Side-chain swaps in a nanobody against a cupin protein

Target, a cupin type-2 domain-containing protein: MVKNLFSAIPAKLEQEAFNSLLEHNAVKIERIVSEGHTSPESGWYDQDLHEWVLIIQGEGHLEFEDGRIEKMKAGDHLNIPARVKHKVCWTDPNQKTIWLAVFYQD

Starting nanobody: QVQLVESGGGLVQAGGSLRLSCAASGFTVYLNAVYWYRQAPGKEREWVAAILGVRNAPEYADSVKGRFTISRDNAKNTVYLQMNSLKPEDTAVYYCYVNVNDEYWGQGTQVTVSA

Predicted starting complex, target first:
Amino acid sequence: MVKNLFSAIPAKLEQEAFNSLLEHNAVKIERIVSEGHTSPESGWYDQDLHEWVLIIQGEGHLEFEDGRIEKMKAGDHLNIPARVKHKVCWTDPNQKTIWLAVFYQD
Amino acid sequence: QVQLVESGGGLVQAGGSLRLSCAASGFTVYLNAVYWYRQAPGKEREWVAAILGVRNAPEYADSVKGRFTISRDNAKNTVYLQMNSLKPEDTAVYYCYVNVNDEYWGQGTQVTVSA
Repeated sequence: MVKNLFSAIPAKLEQEAFNSLLEHNAVKIERIVSEGHTSPESGWYDQDLHEWVLIIQGEGHLEFEDGRIEKMKAGDHLNIPARVKHKVCWTDPNQKTIWLAVFYQD
Repeated sequence: QVQLVESGGGLVQAGGSLRLSCAASGFTVYLNAVYWYRQAPGKEREWVAAILGVRNAPEYADSVKGRFTISRDNAKNTVYLQMNSLKPEDTAVYYCYVNVNDEYWGQGTQVTVSA
């Protein structure tokens, strides 16, 4: 069945919505929907898998442990190697930001 | 098929503790965000906590921070909610939830906190 990344988004988002789109031994694909949220609540994400992330719509900022901030808008993408600490430090509160994340391993 | 089965609810006095379990099948809790929600009588269902799969990060609603701890056992494919310092306002049916190609809810487990 064909599905659409812009559908089935809750009107109220108390926290970012994380939706698995594909799960396979070598790769996982996930939709993330933000609206003014930051994450994680404290500290940093520190993941065993590499993450390639794309913004489909909206705007979000990623902060890295070394202080680098990557400001991303629709069409922008970035690869985050495994174990590289990062966080979402800002997302646009005036619209839904839709991220597509691809997790993969060596 | 994706299934979520909650257990561990019950009656407890204020200040007490309970540990809820969400046994999952049809997906892995290591790779997928798993959420706890609750619904008190006459109220809308509200988010309580989440553990974010690959990101391995716990998240909590403000009303439960410092009192509840979410964790998982990947070998048992089970997510837990440790509820400490329970208050009467924590009384609700607790549901686990996942979105793996579609939304899935457990049937819920009742938690009742008496004054």

Residues are numbered sequentially along each chain, not by an antibody scheme. The target site combined a strand offering backbone hydrogen bonds (F18 to S20), hydrophobic side chains (F18, Y45, L49, F103) and charged ones (E23, K28, E30, D48, E51). The nanobody's CDR3 paired with the strand, CDR2 covered the hydrophobic group, and CDR1 met target E23 and K28. All structures and effects on binding were computed, not measured. Each mutant was made from, and compared with, the best design so far, called the reference.

Y35V+R55F was predicted to be very harmful. Binder Y35 had hydrogen-bonded to the backbone of target F18, while R55 lay against target aromatic rings and formed salt bridges with E30 and E51. Phenylalanine cannot pair with those acids, but the mutant could not be placed reliably, and neither swap could be blamed alone.

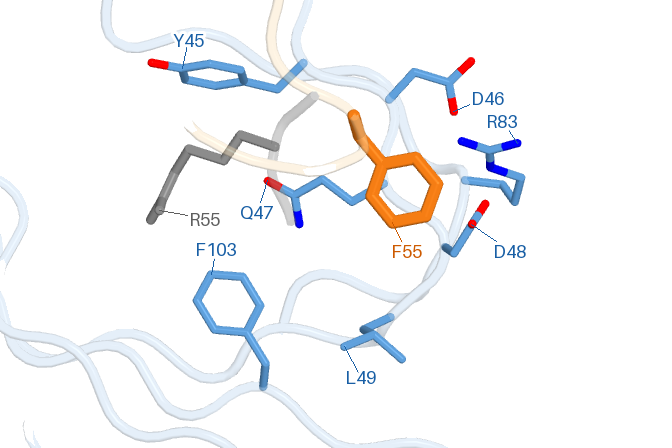
R55F overlaid on the reference pose, with the old side chain gray, the new one orange, and target residues including Y45 and F103 blue. These views use one predicted model apiece and draw its polar contacts as dashes; the text counts only contacts that most of the models share.

L31M+V54L was expected to help and became the reference. Flexible M31 kept the contacts with target E23 and K28 and added packing against K28. L54 touched target L49 and F103, as valine had. The longer side chains may have fitted more closely, although binder T28 lost its hydrogen bond to target E23.

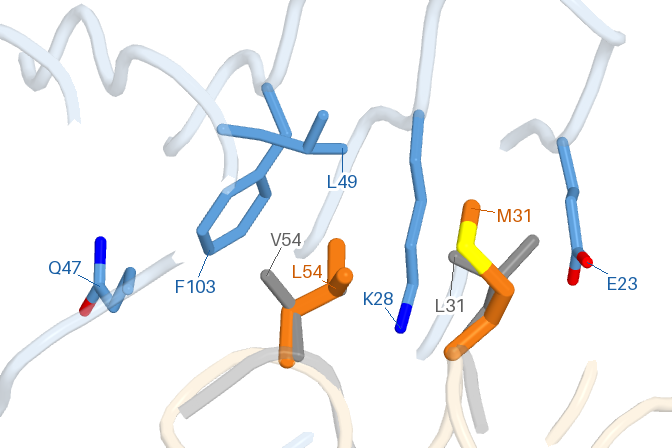
L31M and V54L beside target E23, K28, L49 and F103.

T28G+N101D was computed to be unfavorable. Binder T28 had only grazed the target, but N101 had made backbone hydrogen bonds to target K3 and S20, and D101 lost both. A negative charge may have unsettled this strand pairing, or glycine may have loosened CDR1.

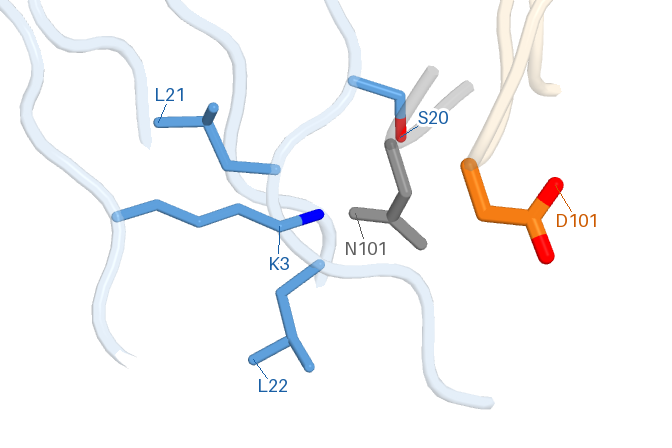
N101D with target K3, S20, L21 and L22.

Y30K+L52V was predicted to be harmless but offered no gain, so the reference stood. K30 gave up tyrosine's hydrogen bond to target D48, and the shorter V52 still reached target F18 but no longer Y45. Neither lost contact appeared essential.

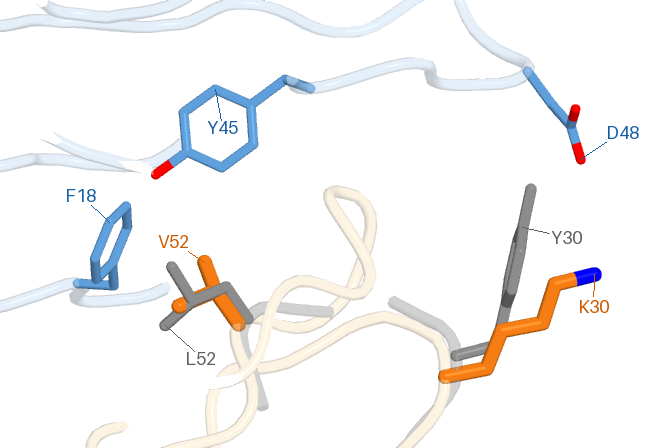
Y30K and L52V near target F18, Y45 and D48.

Y35A+L52F was expected to hurt badly. Binder Y35 had contacted target Q15 and the F18 backbone, and L52 had rested on target F18 and Y45. Removing one ring may have left a gap, and adding another may have caused crowding, but no dependable pose emerged to show either.

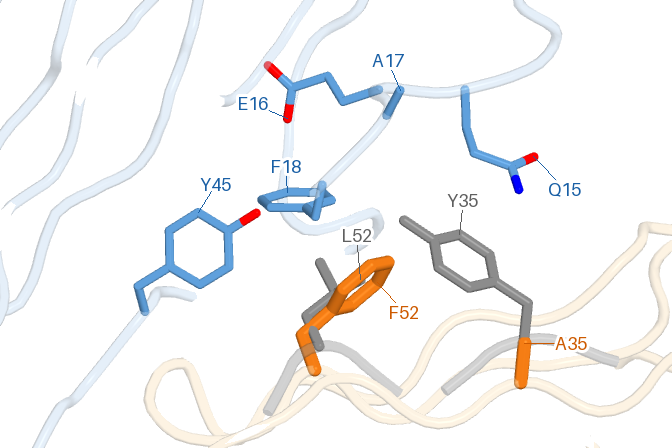
Y35A and L52F with target Q15, F18 and Y45.

The single swap P58L was computed to be favorable and was carried forward. Both residues merely brushed target E41, and binder L54 lost its packing on target L49, so the contacts did not explain the gain. Replacing rigid proline may have let the CDR2 backbone adjust.

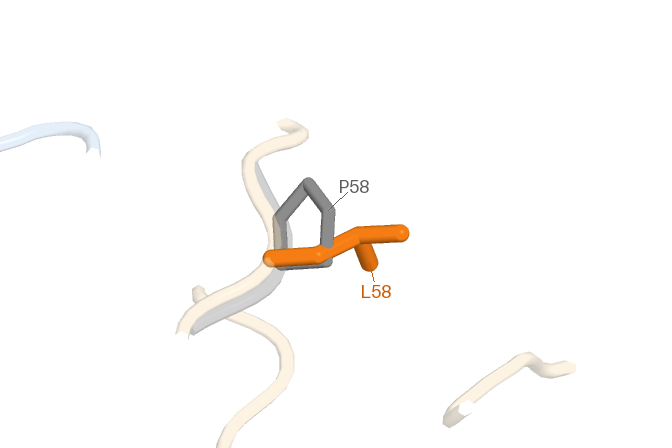
P58L, with no target residue near enough to draw.

E59N+V100H, predicted to be helpful, gave the next reference. Binder E59 had sat close to another acid, target E41, and neutral asparagine plausibly relieved that repulsion while still touching target P40. H100 packed against target E23, whereas valine had met S20. Binder N32 lost hydrogen bonds to target S20 and K28, and the two swaps' contributions could not be separated.

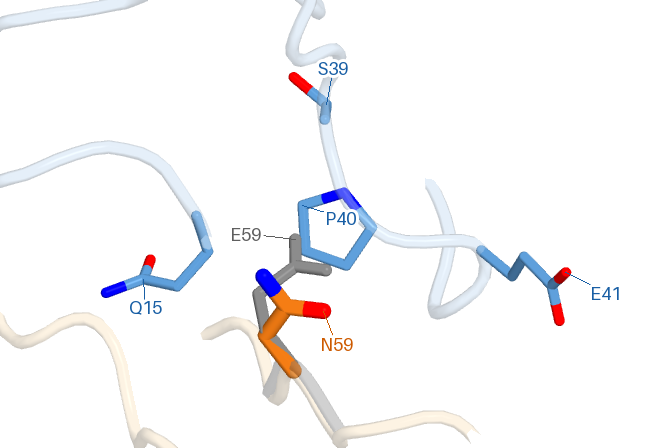
E59N beside target Q15, P40 and E41.

N99F was computed to be neutral and was not kept. Like asparagine, phenylalanine lay against target N19 and paired backbone to backbone with S20. Such a bond needs no particular side chain, which probably explained the tolerance.

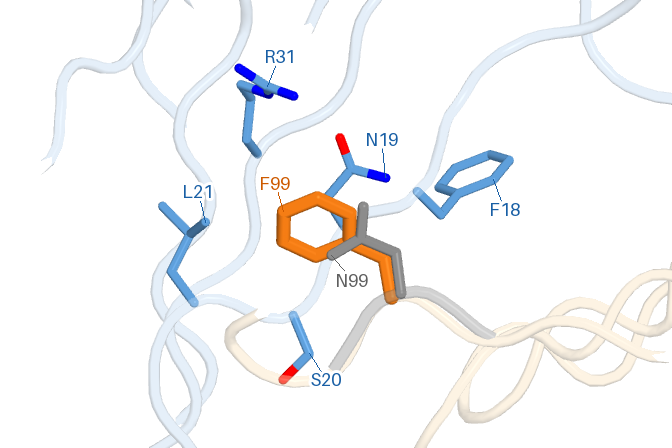
N99F along target F18, N19, S20 and L21.

N32Y was predicted to be severely harmful. Tyrosine kept asparagine's hydrogen bond to target E23 and added contacts with S20 and K28. Elsewhere, however, binder A33 and Y35 lost contacts with target F18, and binder W47 lost its hydrogen bond to target E14. The bulky ring apparently made local contacts at the expense of the wider fit.

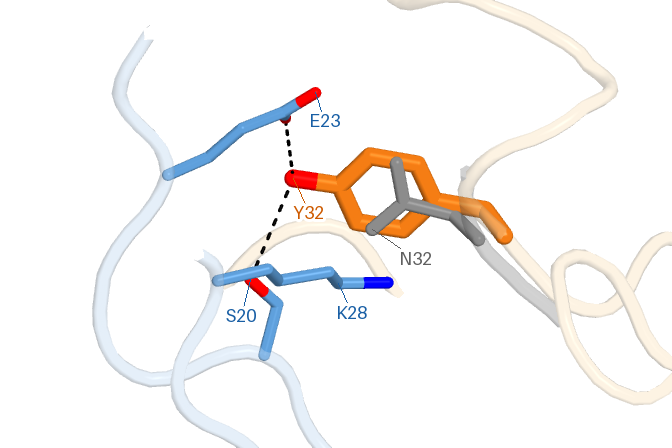
N32Y among target S20, E23 and K28.

Y30L+N99L was expected to make little difference, leaving the reference unchanged. L30 dropped the hydrogen bond to target D48, while L99 preserved the strand pairing and extended its packing to target A17 and F18. Both positions again seemed permissive, though gains and losses could have cancelled.

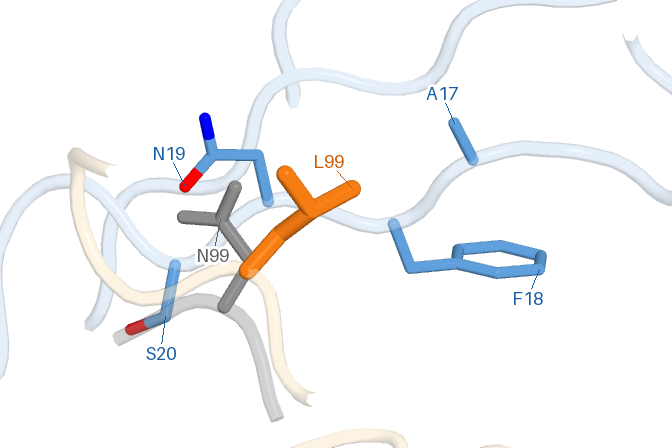
N99L with target A17, F18, N19 and S20.

L54R+L58F was computed to be unfavorable. R54 gained a salt bridge to target D48 but lost leucine's contact with F103, while F58 added packing on target S42. Charged groups are costly to pull out of water, so the salt bridge may not have repaid the lost hydrophobic contact.

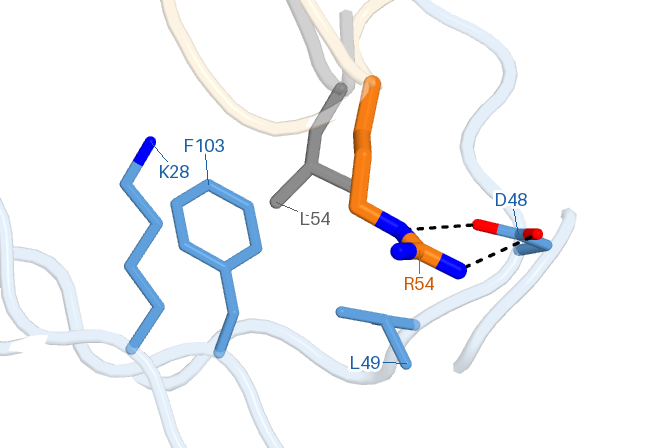
L54R near target K28, D48, L49 and F103.

On its own, N32L was expected to hurt. Leucine lay against target S20 and E23 but could not replace asparagine's hydrogen bond to the E23 carboxylate. Because the two side chains are similar in size, this suggested that polarity mattered here too.

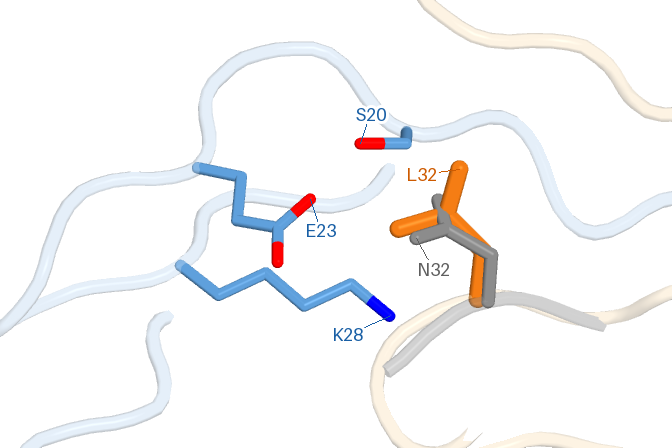
N32L facing target S20, E23 and K28.

Y35E+N101L was predicted to be helpful, and both swaps entered the reference. L101 retained the backbone bonds to target K3 and S20 and added packing on L21 and L22, a natural match among leucines. E35 exchanged tyrosine's contacts for a hydrogen bond to target Q15. Either swap could have driven the gain, but position 35 evidently did not require a ring in this setting.

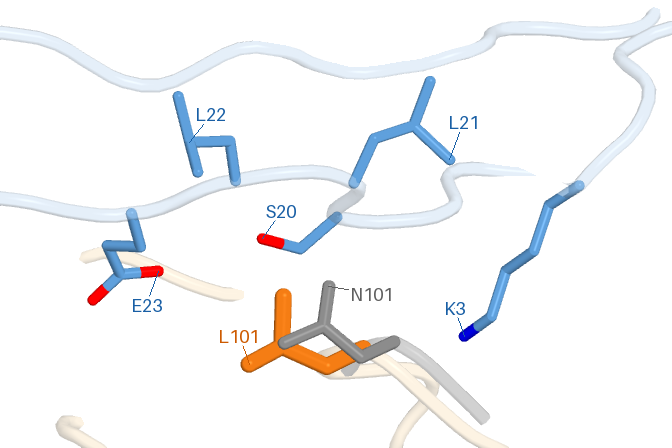
N101L beside target K3, S20, L21 and L22.

L52I+L54F was computed to be unfavorable. I52 lost contact with target Y45, while F54 kept target L49 and F103 and also reached K28 and Q47. Losing Y45 had been tolerated with V52, so the contacts gave no clear cause, though isoleucine's shape or the ring's bulk may have fitted poorly.

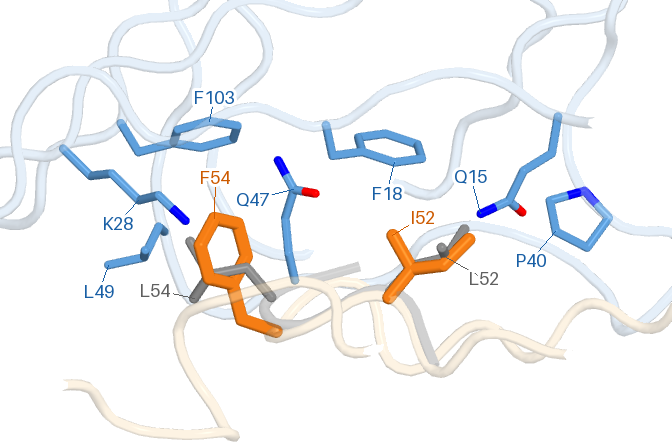
L52I and L54F with target F18, P40, L49 and F103.

L52Y+R55Y was predicted to be harmful. Y52 no longer touched target Y45. Y55 packed broadly and hydrogen-bonded to target E51, but arginine's salt bridge to target E30 was gone. This partly acidic patch may have preferred a positive charge, although neither swap was tested alone.

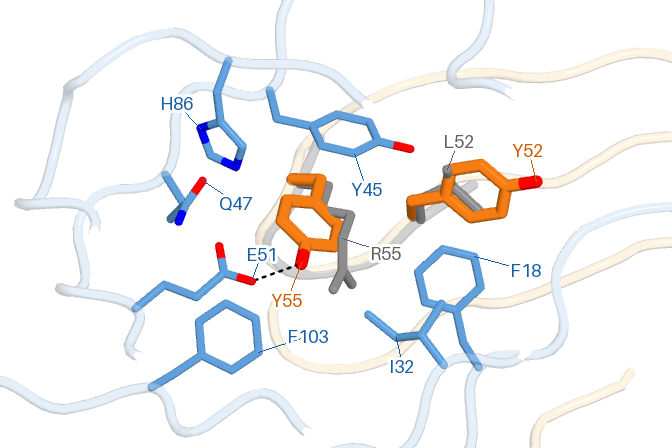
L52Y and R55Y among target F18, Y45, E51 and F103.

N32G+L52I was expected to hurt greatly. Glycine removed the hydrogen bond to target E23, and I52 held on to target F18 but lost P40 and Y45. Weakening CDR1 and CDR2 together may have accounted for the size of the effect.

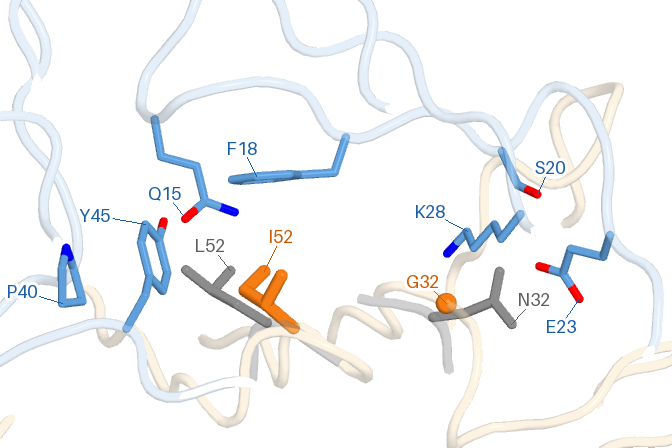
N32G and L52I with target F18, E23, P40 and Y45.

The best design carried L31M+Y35E+V54L+P58L+E59N+V100H+N101L and was computed to be far more favorable than the start.

Its sequence: QVQLVESGGGLVQAGGSLRLSCAASGFTVYMNAVEWYRQAPGKEREWVAAILGLRNALNYADSVKGRFTISRDNAKNTVYLQMNSLKPEDTAVYYCYVNHLDEYWGQGTQVTVSA

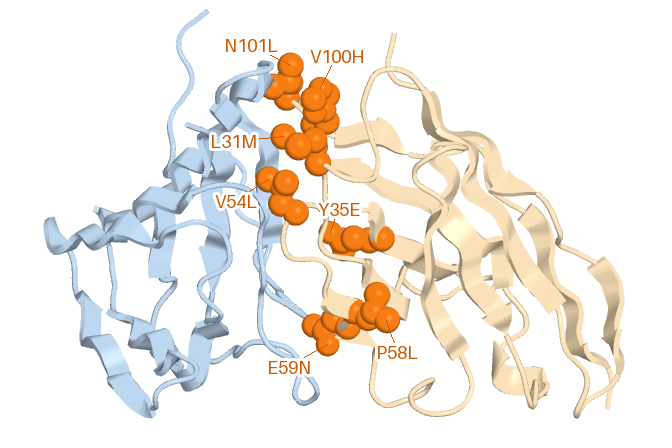
The final complex, with the target pale blue, the binder pale orange and the changed side chains as orange spheres.

The predictions favored a binder anchored through all three CDRs. In CDR1, they preferred compact, polar N32 against target E23, with M31 beside it and E35 reaching target Q15. In CDR2, they favored medium-sized aliphatic residues at 52 and 54 over the target's hydrophobic patch, R55 paired with target E30, leucine over proline at 58, and a neutral residue at 59. In CDR3, they favored backbone pairing with target S20, H100 against target E23, and leucine at 101 against target L21 and L22. Binder positions 30 and 99 tolerated change.

The predictions argued against tyrosine, leucine or glycine at 32 and, on evidence from paired swaps only, against aromatic rings at 52, 54 or 55, arginine at 54, small nonpolar residues at 35 and aspartate at 101. Added contacts alone did not ensure better predicted binding.